The target is a DUF4333 domain-containing protein from Mycobacteriaceae.

Target sequence: MVSGGLSVASLALHAGIAQAQAPTVIPEAAAQTIVDVVSESTGFVPTDVECPSGVDAVVGQQFECAVTGPEGPYTAYMQISKVDGTYVEYQITTRRD

Starting nanobody binder, numbered sequentially along the chain: QVQLQESGGGLVQAGGSLRLSCAASGSISIFYRTGWYRQAPGKQRELLASIYSDGSTKYADSVKDRFTISRDNAKNTVYLQINSLKPEDTAVYYCNSVEYSDDDWFTLYWGQGTQVTVSS

In silico complex, binder last:
Amino acid sequence: MVSGGLSVASLALHAGIAQAQAPTVIPEAAAQTIVDVVSESTGFVPTDVECPSGVDAVVGQQFECAVTGPEGPYTAYMQISKVDGTYVEYQITTRRD
Amino acid sequence: QVQLQESGGGLVQAGGSLRLSCAASGSISIFYRTGWYRQAPGKQRELLASIYSDGSTKYADSVKDRFTISRDNAKNTVYLQINSLKPEDTAVYYCNSVEYSDDDWFTLYWGQGTQVTVSS
């Protein structure tokens, strides 16, 4: 199946299988982004963040990461808001497990 | 619908100034913590300034002499005054805001960005 041409306007936004492998979120990079954003925003530095592999780097894509927060385990609900080359930006909502 | 809106960007000559605004709408508050960031083409996003609920501020060393963050709670708006602009300051400028809740830790919201272009 080919998702032709639709990815041209945003070169980092790929959906086709047959043309090129859609870039995926690097789990360690997503985890580091959470660490950076959380520490910058809240003053708490999480040391235990786990994100899934195989997530397509596409605006609107959602996925969950496990985060140890100030009151124990939380889930970070991630939604990709921007993809620019290798740079991926997220909207993040956390909830206590 | 966009819940944070940046504005105030544009084209400006080197040495000039702009005031950027980050306005929150709906249920979002800029009160707890709001940060200003920028991203130049091909570069990673960098944090420039933060303002917290107690009114305290933090700045990146690269901009602390030229940039000032401030807040107007009545307008639910955070500003970034950017002075003595250099071509190196050309970037898309973004704000984010953090809300805390009793049942959750936080929610992070980003705006869509406003372009600042500094000509020499």
């Amino acid at each position: 199946m080919v998702s032709g041409g639709l990815s041209v306007a945003s070169l980092a936004l790929h959906a086709g299988i047959a043309q090129a492998q859609a870039p995926t979120v690097i789990p360690e990079a997503a985890a580091q982004t959470i660490v950076d954003v959380v520490s910058e925003s809240t003053g708490f530095v999480p040391t235990d963040v786990e994100c899934p592999s195989g997530v397509d780097a596409v605006v609107g894509q959602q996925f969950e990461c496990a985060v140890t927060g100030p009151e124990g385990p939380y889930t970070a609900y991630m939604q990709i808001s921007k993809v620019d080359g290798t740079y991926v930006e997220y909207q993040i909502t956390t909830r206590r497990d | 619908q966009v819940q944070l809106q940046e504005s105030g960007g544009g084209l400006v000559q080197a040495g000039g100034s702009l005031r950027l605004s980050c306005a929150a709408s709906g249920s979002i508050s800029i009160f707890y913590r709001t940060g200003w960031y920028r991203q130049a083409p091909g570069k990673q996003r960098e944090l420039l300034a933060s303002i917290y609920s107690d009114g305290s501020t933090k700045y990146a060393d690269s901009v602390k002499d030229r940039f000032t963050i401030s807040r107007d709670n009545a307008k639910n708006t955070v500003y970034l005054q950017i002075n003595s602009l250099k071509p190196e300051d050309t970037a898309v400028y973004y704000c984010n805001s953090v809300e805390y809740s009793d049942d959750d830790w936080f929610t992070l919201y980003w705006g869509q960005g406003t372009q600042v272009t500094v000509s020499s």

Both the structures and the verdicts on whether binding rises, falls or holds come from computation, not measurement.

Does L108F, in the binder's CDR3 loop, make it stick better to the target?

Prediction: No, it makes binding worse. L108 rests against target V37 and I92, and its backbone hydrogen-bonds to that of I92. With phenylalanine, no reliable bound structure emerges. Both side chains are hydrophobic, so the rigid ring is probably the wrong size or shape. The starting sequence remains the working design.

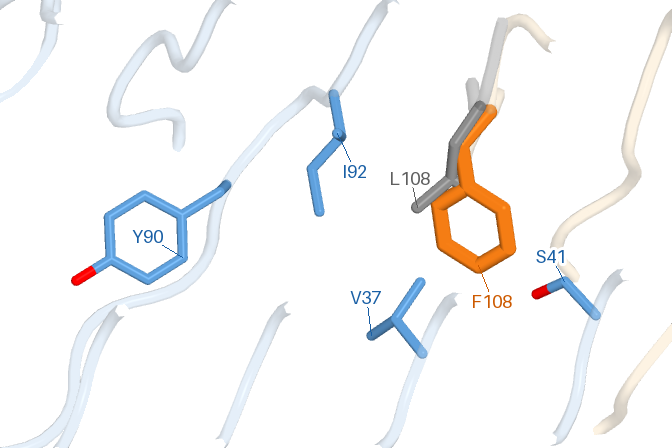
L108F beside target V37, S41, Y90 and I92, with the old side chain gray, the new one orange and target residues blue. Each close-up shows one of several predicted models, with close polar atoms joined by dashes; the text goes by what most predictions agree on, which may be fewer bonds.

Should I expect D102S/L108A, both in CDR3, to leave binding intact or change it?

Prediction: Change it, for the worse. Binder D102 only grazes target R96, whereas L108 lies against target V37 and I92. Alanine may be too short to fill that space, but the variant's placement is uncertain and the two effects cannot be separated. Neither substitution is kept.

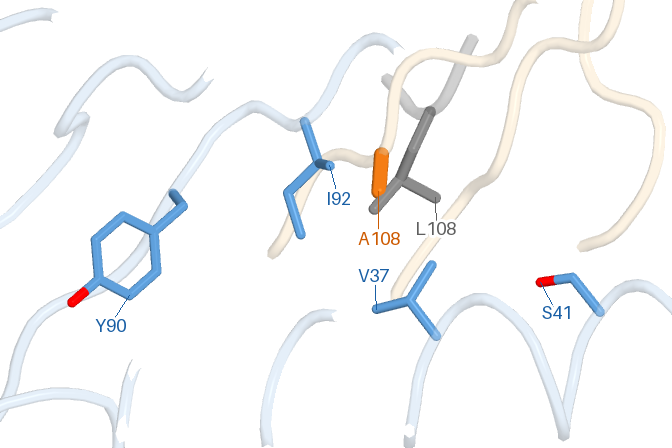
L108A with target V37, S41, Y90 and I92.

Does W105E, in CDR3, improve complementarity with the target?

Prediction: No, binding worsens greatly. The binder's tryptophan nestles among target V38, F44, G69, P70 and Y74, a largely nonpolar patch. Glutamate replaces a broad ring with a smaller, charged group that is costly to bury, which may be why no convincing complex forms. W105 stays.

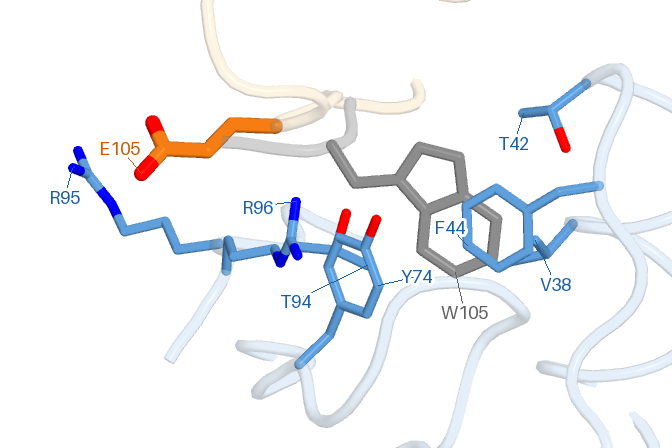
W105E near target V38, F44, Y74 and T94.

Is T107R, also in CDR3, deleterious to binding?

Prediction: No, it is advantageous. Arginine leans on target T93, as threonine does. Elsewhere, binder F106 trades contact with target T42 for I92, binder R33 loses its hydrogen bond to the backbone of target E40, and binder R45 approaches the similarly charged target K82. These mixed shifts do not clearly explain the gain. T107R joins the working design.

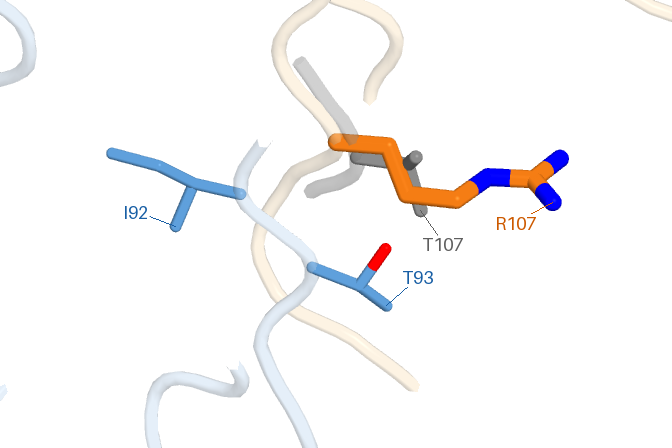
T107R beside target I92 and T93.

Would F106M, in CDR3, give the working design a better hold on the target?

Prediction: No, it makes binding much worse. Binder F106 presses against target V38, I92 and T94, while its backbone hydrogen-bonds to T94. The methionine variant has no dependable docking position. Methionine is also nonpolar, so the site seems to need the bulk or rigidity of a ring. F106 is retained.

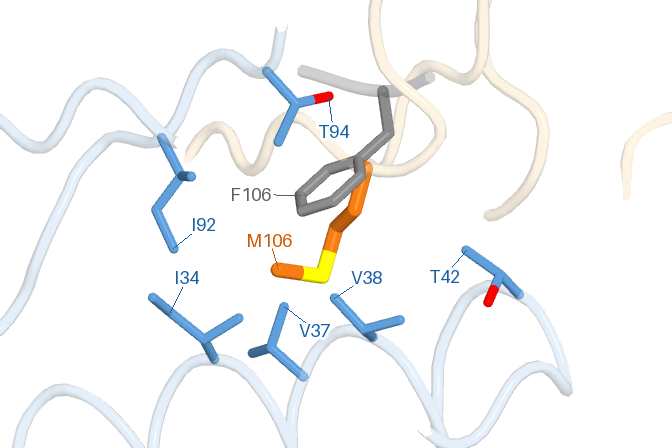
F106M, overlaid on the working design's pose, with target V38, I92 and T94.

Should I expect the CDR3 pair D104N/L108I to preserve binding or alter it?

Prediction: Alter it, much for the worse. Binder D104 lies against target T94 and R95, and L108 against target V37 and I92. Asparagine removes a negative charge near an arginine, while isoleucine moves a branch closer to a hydrogen-bonded backbone. Either could matter, and the modelled complex is too uncertain to say which. The pair is dropped.

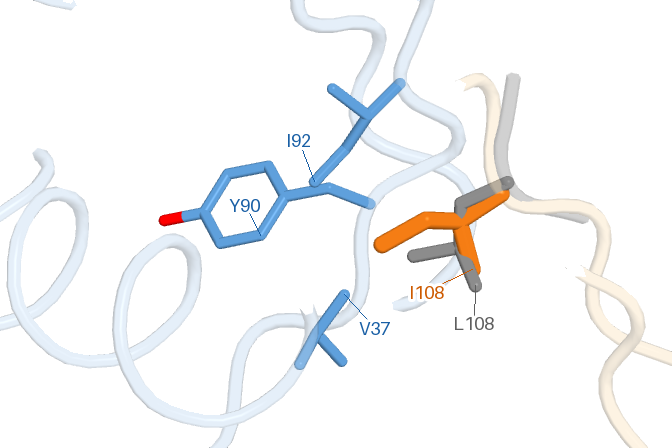
L108I, superimposed on the working design's pose, near target V37, Y90 and I92.

Does F106N/L108F, in the same loop, improve the fit at the interface?

Prediction: No, binding worsens sharply, with no trustworthy bound arrangement. Asparagine puts a small polar group where the binder's ring meets target V38, I92 and T94. L108F, already unfavorable alone in the starting design, adds bulk by target V37. Both plausibly contribute, and neither is carried forward.

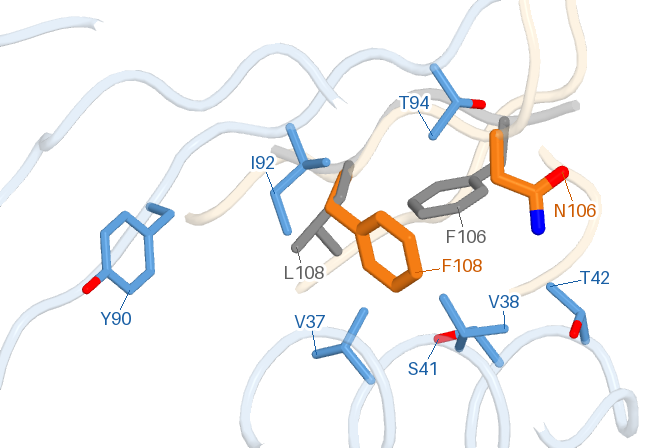
F106N/L108F, laid over the working design's pose, with target V37, V38, I92 and T94.

Is W105E deleterious now that the binder carries R107?

Prediction: Yes, severely so. Here W105 touches target V38, F44, V67, G69, P70, Y74 and T94, and with glutamate the binder finds no clear resting place. Losing such broad, mostly nonpolar packing is the likely cause. The working design is unchanged.

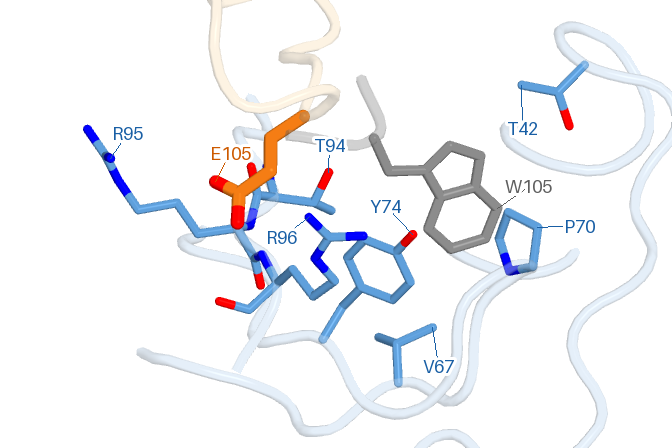
W105E, overlaid on the working design's pose, among target V67, P70, Y74 and T94.

Does Y100W, in CDR3, help the binder stick to the target?

Prediction: No, it makes binding worse. Binder Y100 sits against target T42, in a helix. Tryptophan is larger and lacks the hydroxyl, and either difference might disturb that contact, though the variant's position is too doubtful to tell. Tyrosine stays.

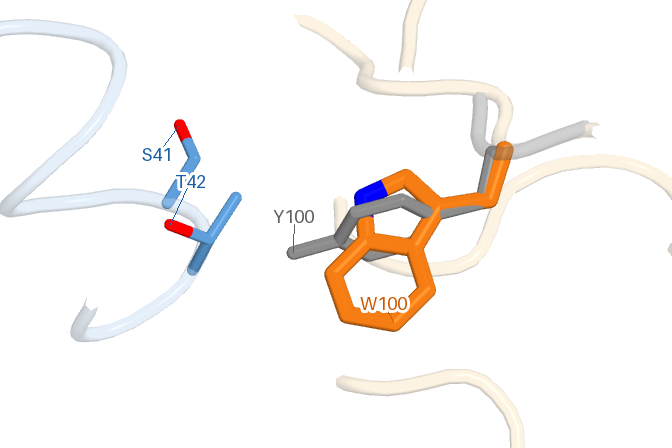
Y100W beside target S41 and T42.

Should I expect R107F to leave binding as it is or change it?

Prediction: Change it, for the worse. Phenylalanine still contacts target T93, but the hydrogen bond from binder Y52, in CDR2, to the backbone of target E40 disappears. A flexible, charged side chain may suit this polar strand position better than a ring does. R107 is kept.

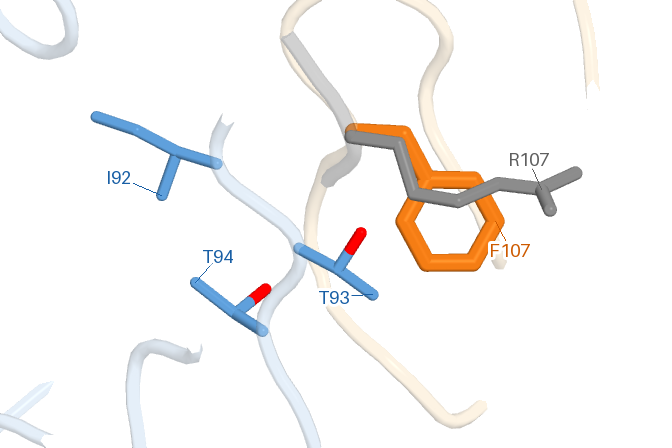
R107F with target I92, T93 and T94.

Does D103W/F106K, within CDR3, make the two surfaces more complementary?

Prediction: No, binding worsens greatly, and no credible complex is found. Binder D103 only brushes target R96, while F106 fits against target V38, I92 and T94. A lysine charge in that mostly hydrophobic setting is a likely problem, although the bulky new tryptophan could also contribute. Both substitutions are discarded.

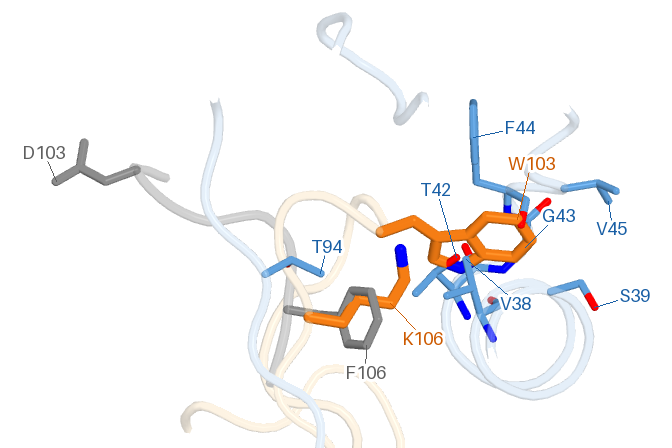
D103W/F106K, superimposed on the working design's pose, near target V38, T42, F44 and T94.

Is R33H/L108V, spanning CDR1 and CDR3, harmful to binding?

Prediction: Yes, very harmful. Binder R33 rests on target S41, and L108 on target V37 and I92. Both replacements are shorter and may fail to reach those partners. With the variant's placement unresolved, neither can be singled out, and the working design stands.

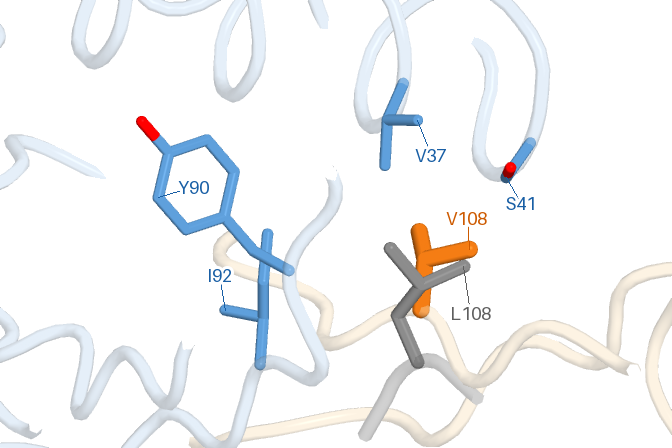
L108V, laid over the working design's pose, with target V37, S41, Y90 and I92.

Would R107Y make the binder stick better?

Prediction: No, it makes binding worse. Tyrosine keeps the contact with target T93 and nothing else visibly changes, so the contacts do not account for the decline. Both aromatic replacements trail arginine, suggesting that its charge or flexibility is useful. R107 remains.

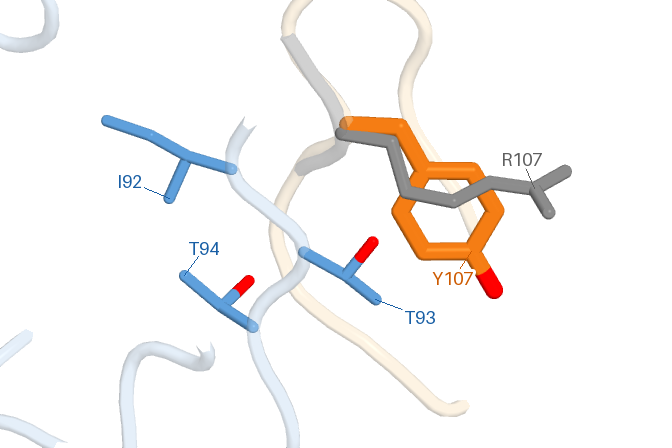
R107Y beside target I92, T93 and T94.

Should I expect binding to stay intact with R107G/L108G, or to change?

Prediction: To change, much for the worse, with no well-defined complex. The glycines remove the side chains that meet target T93, V37 and I92. They may also loosen the binder's backbone where it pairs with the target's strand at I92. This step is not adopted.

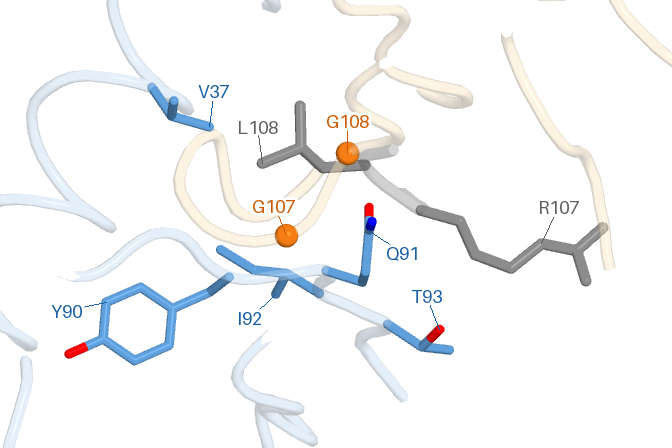
R107G/L108G, overlaid on the working design's pose, near target V37, I92 and T93.

Does L108I/Y109W, at the end of CDR3, improve complementarity?

Prediction: No, binding worsens markedly, and the binder cannot be placed reliably. Binder Y109 makes only glancing contact with target Q91, whereas L108 meets target V37 and I92. Both pairs containing L108I fare badly, hinting that leucine's shape matters, but isoleucine is not tested alone. The working design keeps L108 and Y109.

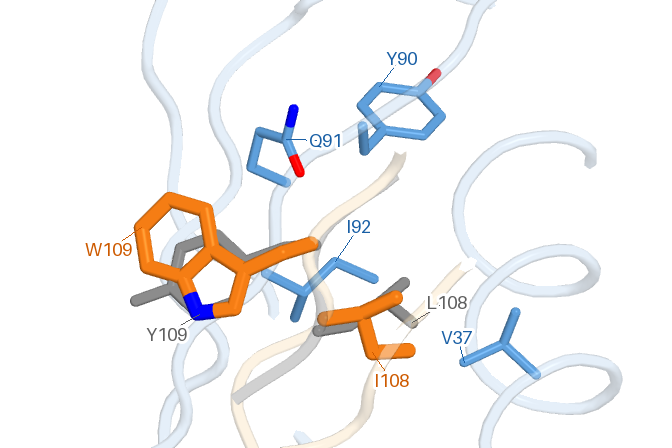
L108I/Y109W, superimposed on the working design's pose, with target V37, Y90, Q91 and I92.

Is Y52W/D102G, spanning CDR2 and CDR3, deleterious to binding?

Prediction: No, it is strongly advantageous. Binder Y52 hydrogen-bonds to the backbone of target E40, a residue that W52 only skims, and position 102 has no lasting target contact before or after. Binder R33, however, gains hydrogen bonds to the E40 backbone and to target S41. Binder R45 no longer sits close to target K82, easing a possible repulsion, while L108 loses its packing against target I92.

The benefit may be indirect: tryptophan could help position R33, or glycine could let CDR3 bend more comfortably. Neither substitution can be credited alone, and both enter the working design.

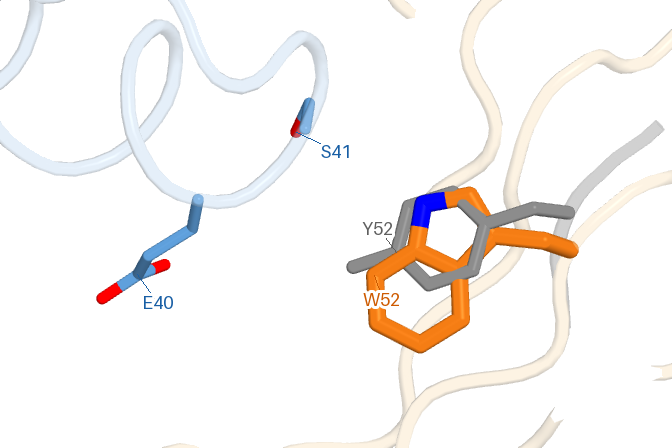
Y52W beside target E40 and S41.

With W52 and G102 in place, does F106M make the binder stick better?

Prediction: No, it makes binding much worse. F106 still lies against target V38, I92 and T94, with its backbone bonded to T94, and methionine again leaves the complex ill-defined. The apparent need for a ring persists, so F106 stays.

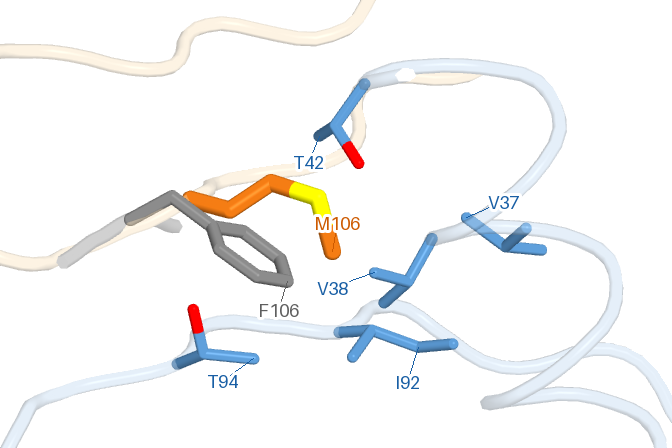
F106M among target V37, V38, I92 and T94.

Should I expect W105E to leave this working design's binding intact or change it?

Prediction: Change it, greatly for the worse. W105 covers target V38, F44, G69, P70, Y74 and T94, and the glutamate variant again lacks a believable bound position. The gains elsewhere apparently cannot offset a charge in place of this ring. Tryptophan is retained.

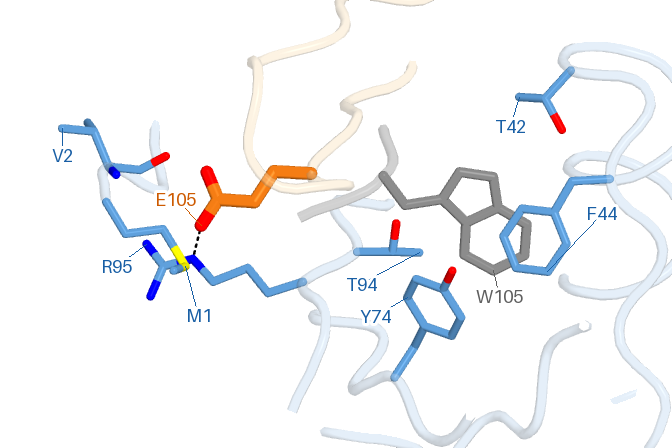
W105E near target T42, F44, Y74 and T94.

Which design comes out best overall?

Prediction: The one carrying Y52W/D102G/T107R. It has a confidently modelled interface and is expected to bind far better than the starting nanobody.

Its sequence: QVQLQESGGGLVQAGGSLRLSCAASGSISIFYRTGWYRQAPGKQRELLASIWSDGSTKYADSVKDRFTISRDNAKNTVYLQINSLKPEDTAVYYCNSVEYSGDDWFRLYWGQGTQVTVSS

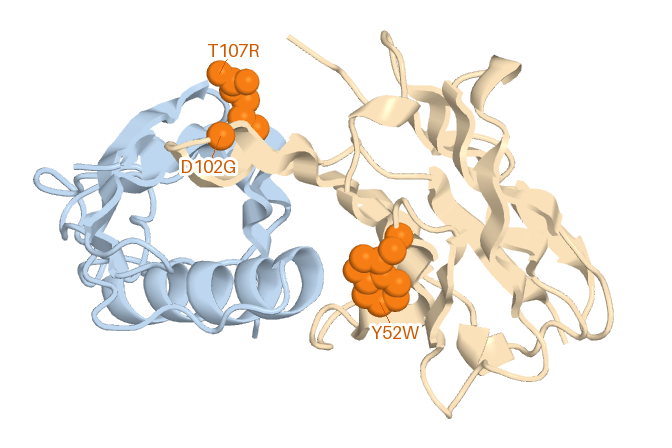
The final complex, with the target pale blue, the binder pale orange and the side chains that differ from the start as orange spheres.

What does this target want from a binder?

The predictions favor a CDR3 that runs along the target's strand, with binder F106 and L108 making backbone hydrogen bonds to target T94 and I92, and fills the neighboring hydrophobic surface. That means a large aromatic at 105 against target V38, F44, P70 and Y74, phenylalanine at 106 against V38, I92 and T94, and leucine at 108 against V37. Arginine is the preferred residue tried at 107, over target T93, and tyrosine beats tryptophan at 100, by target T42.

Around this core, the model has binder R33 bonding to target E40 and S41, and D104 lying by target R95. The binder's framework adds hydrogen bonds from Y37 to target E40, Y94 to target K82 and W110 to target Y90 and Q91, plus a salt bridge from R45 to target E89. These framework residues are never varied, so their importance is inferred from structure alone. W52 and G102 are favored as a pair, despite little direct contact.

The predictions argue against glutamate at 105, methionine at 106, and phenylalanine at 108, and against swapping R107 for an aromatic. Polar residues at 106 and smaller or differently branched ones at 108 also look unfavorable, though that evidence comes only from paired substitutions.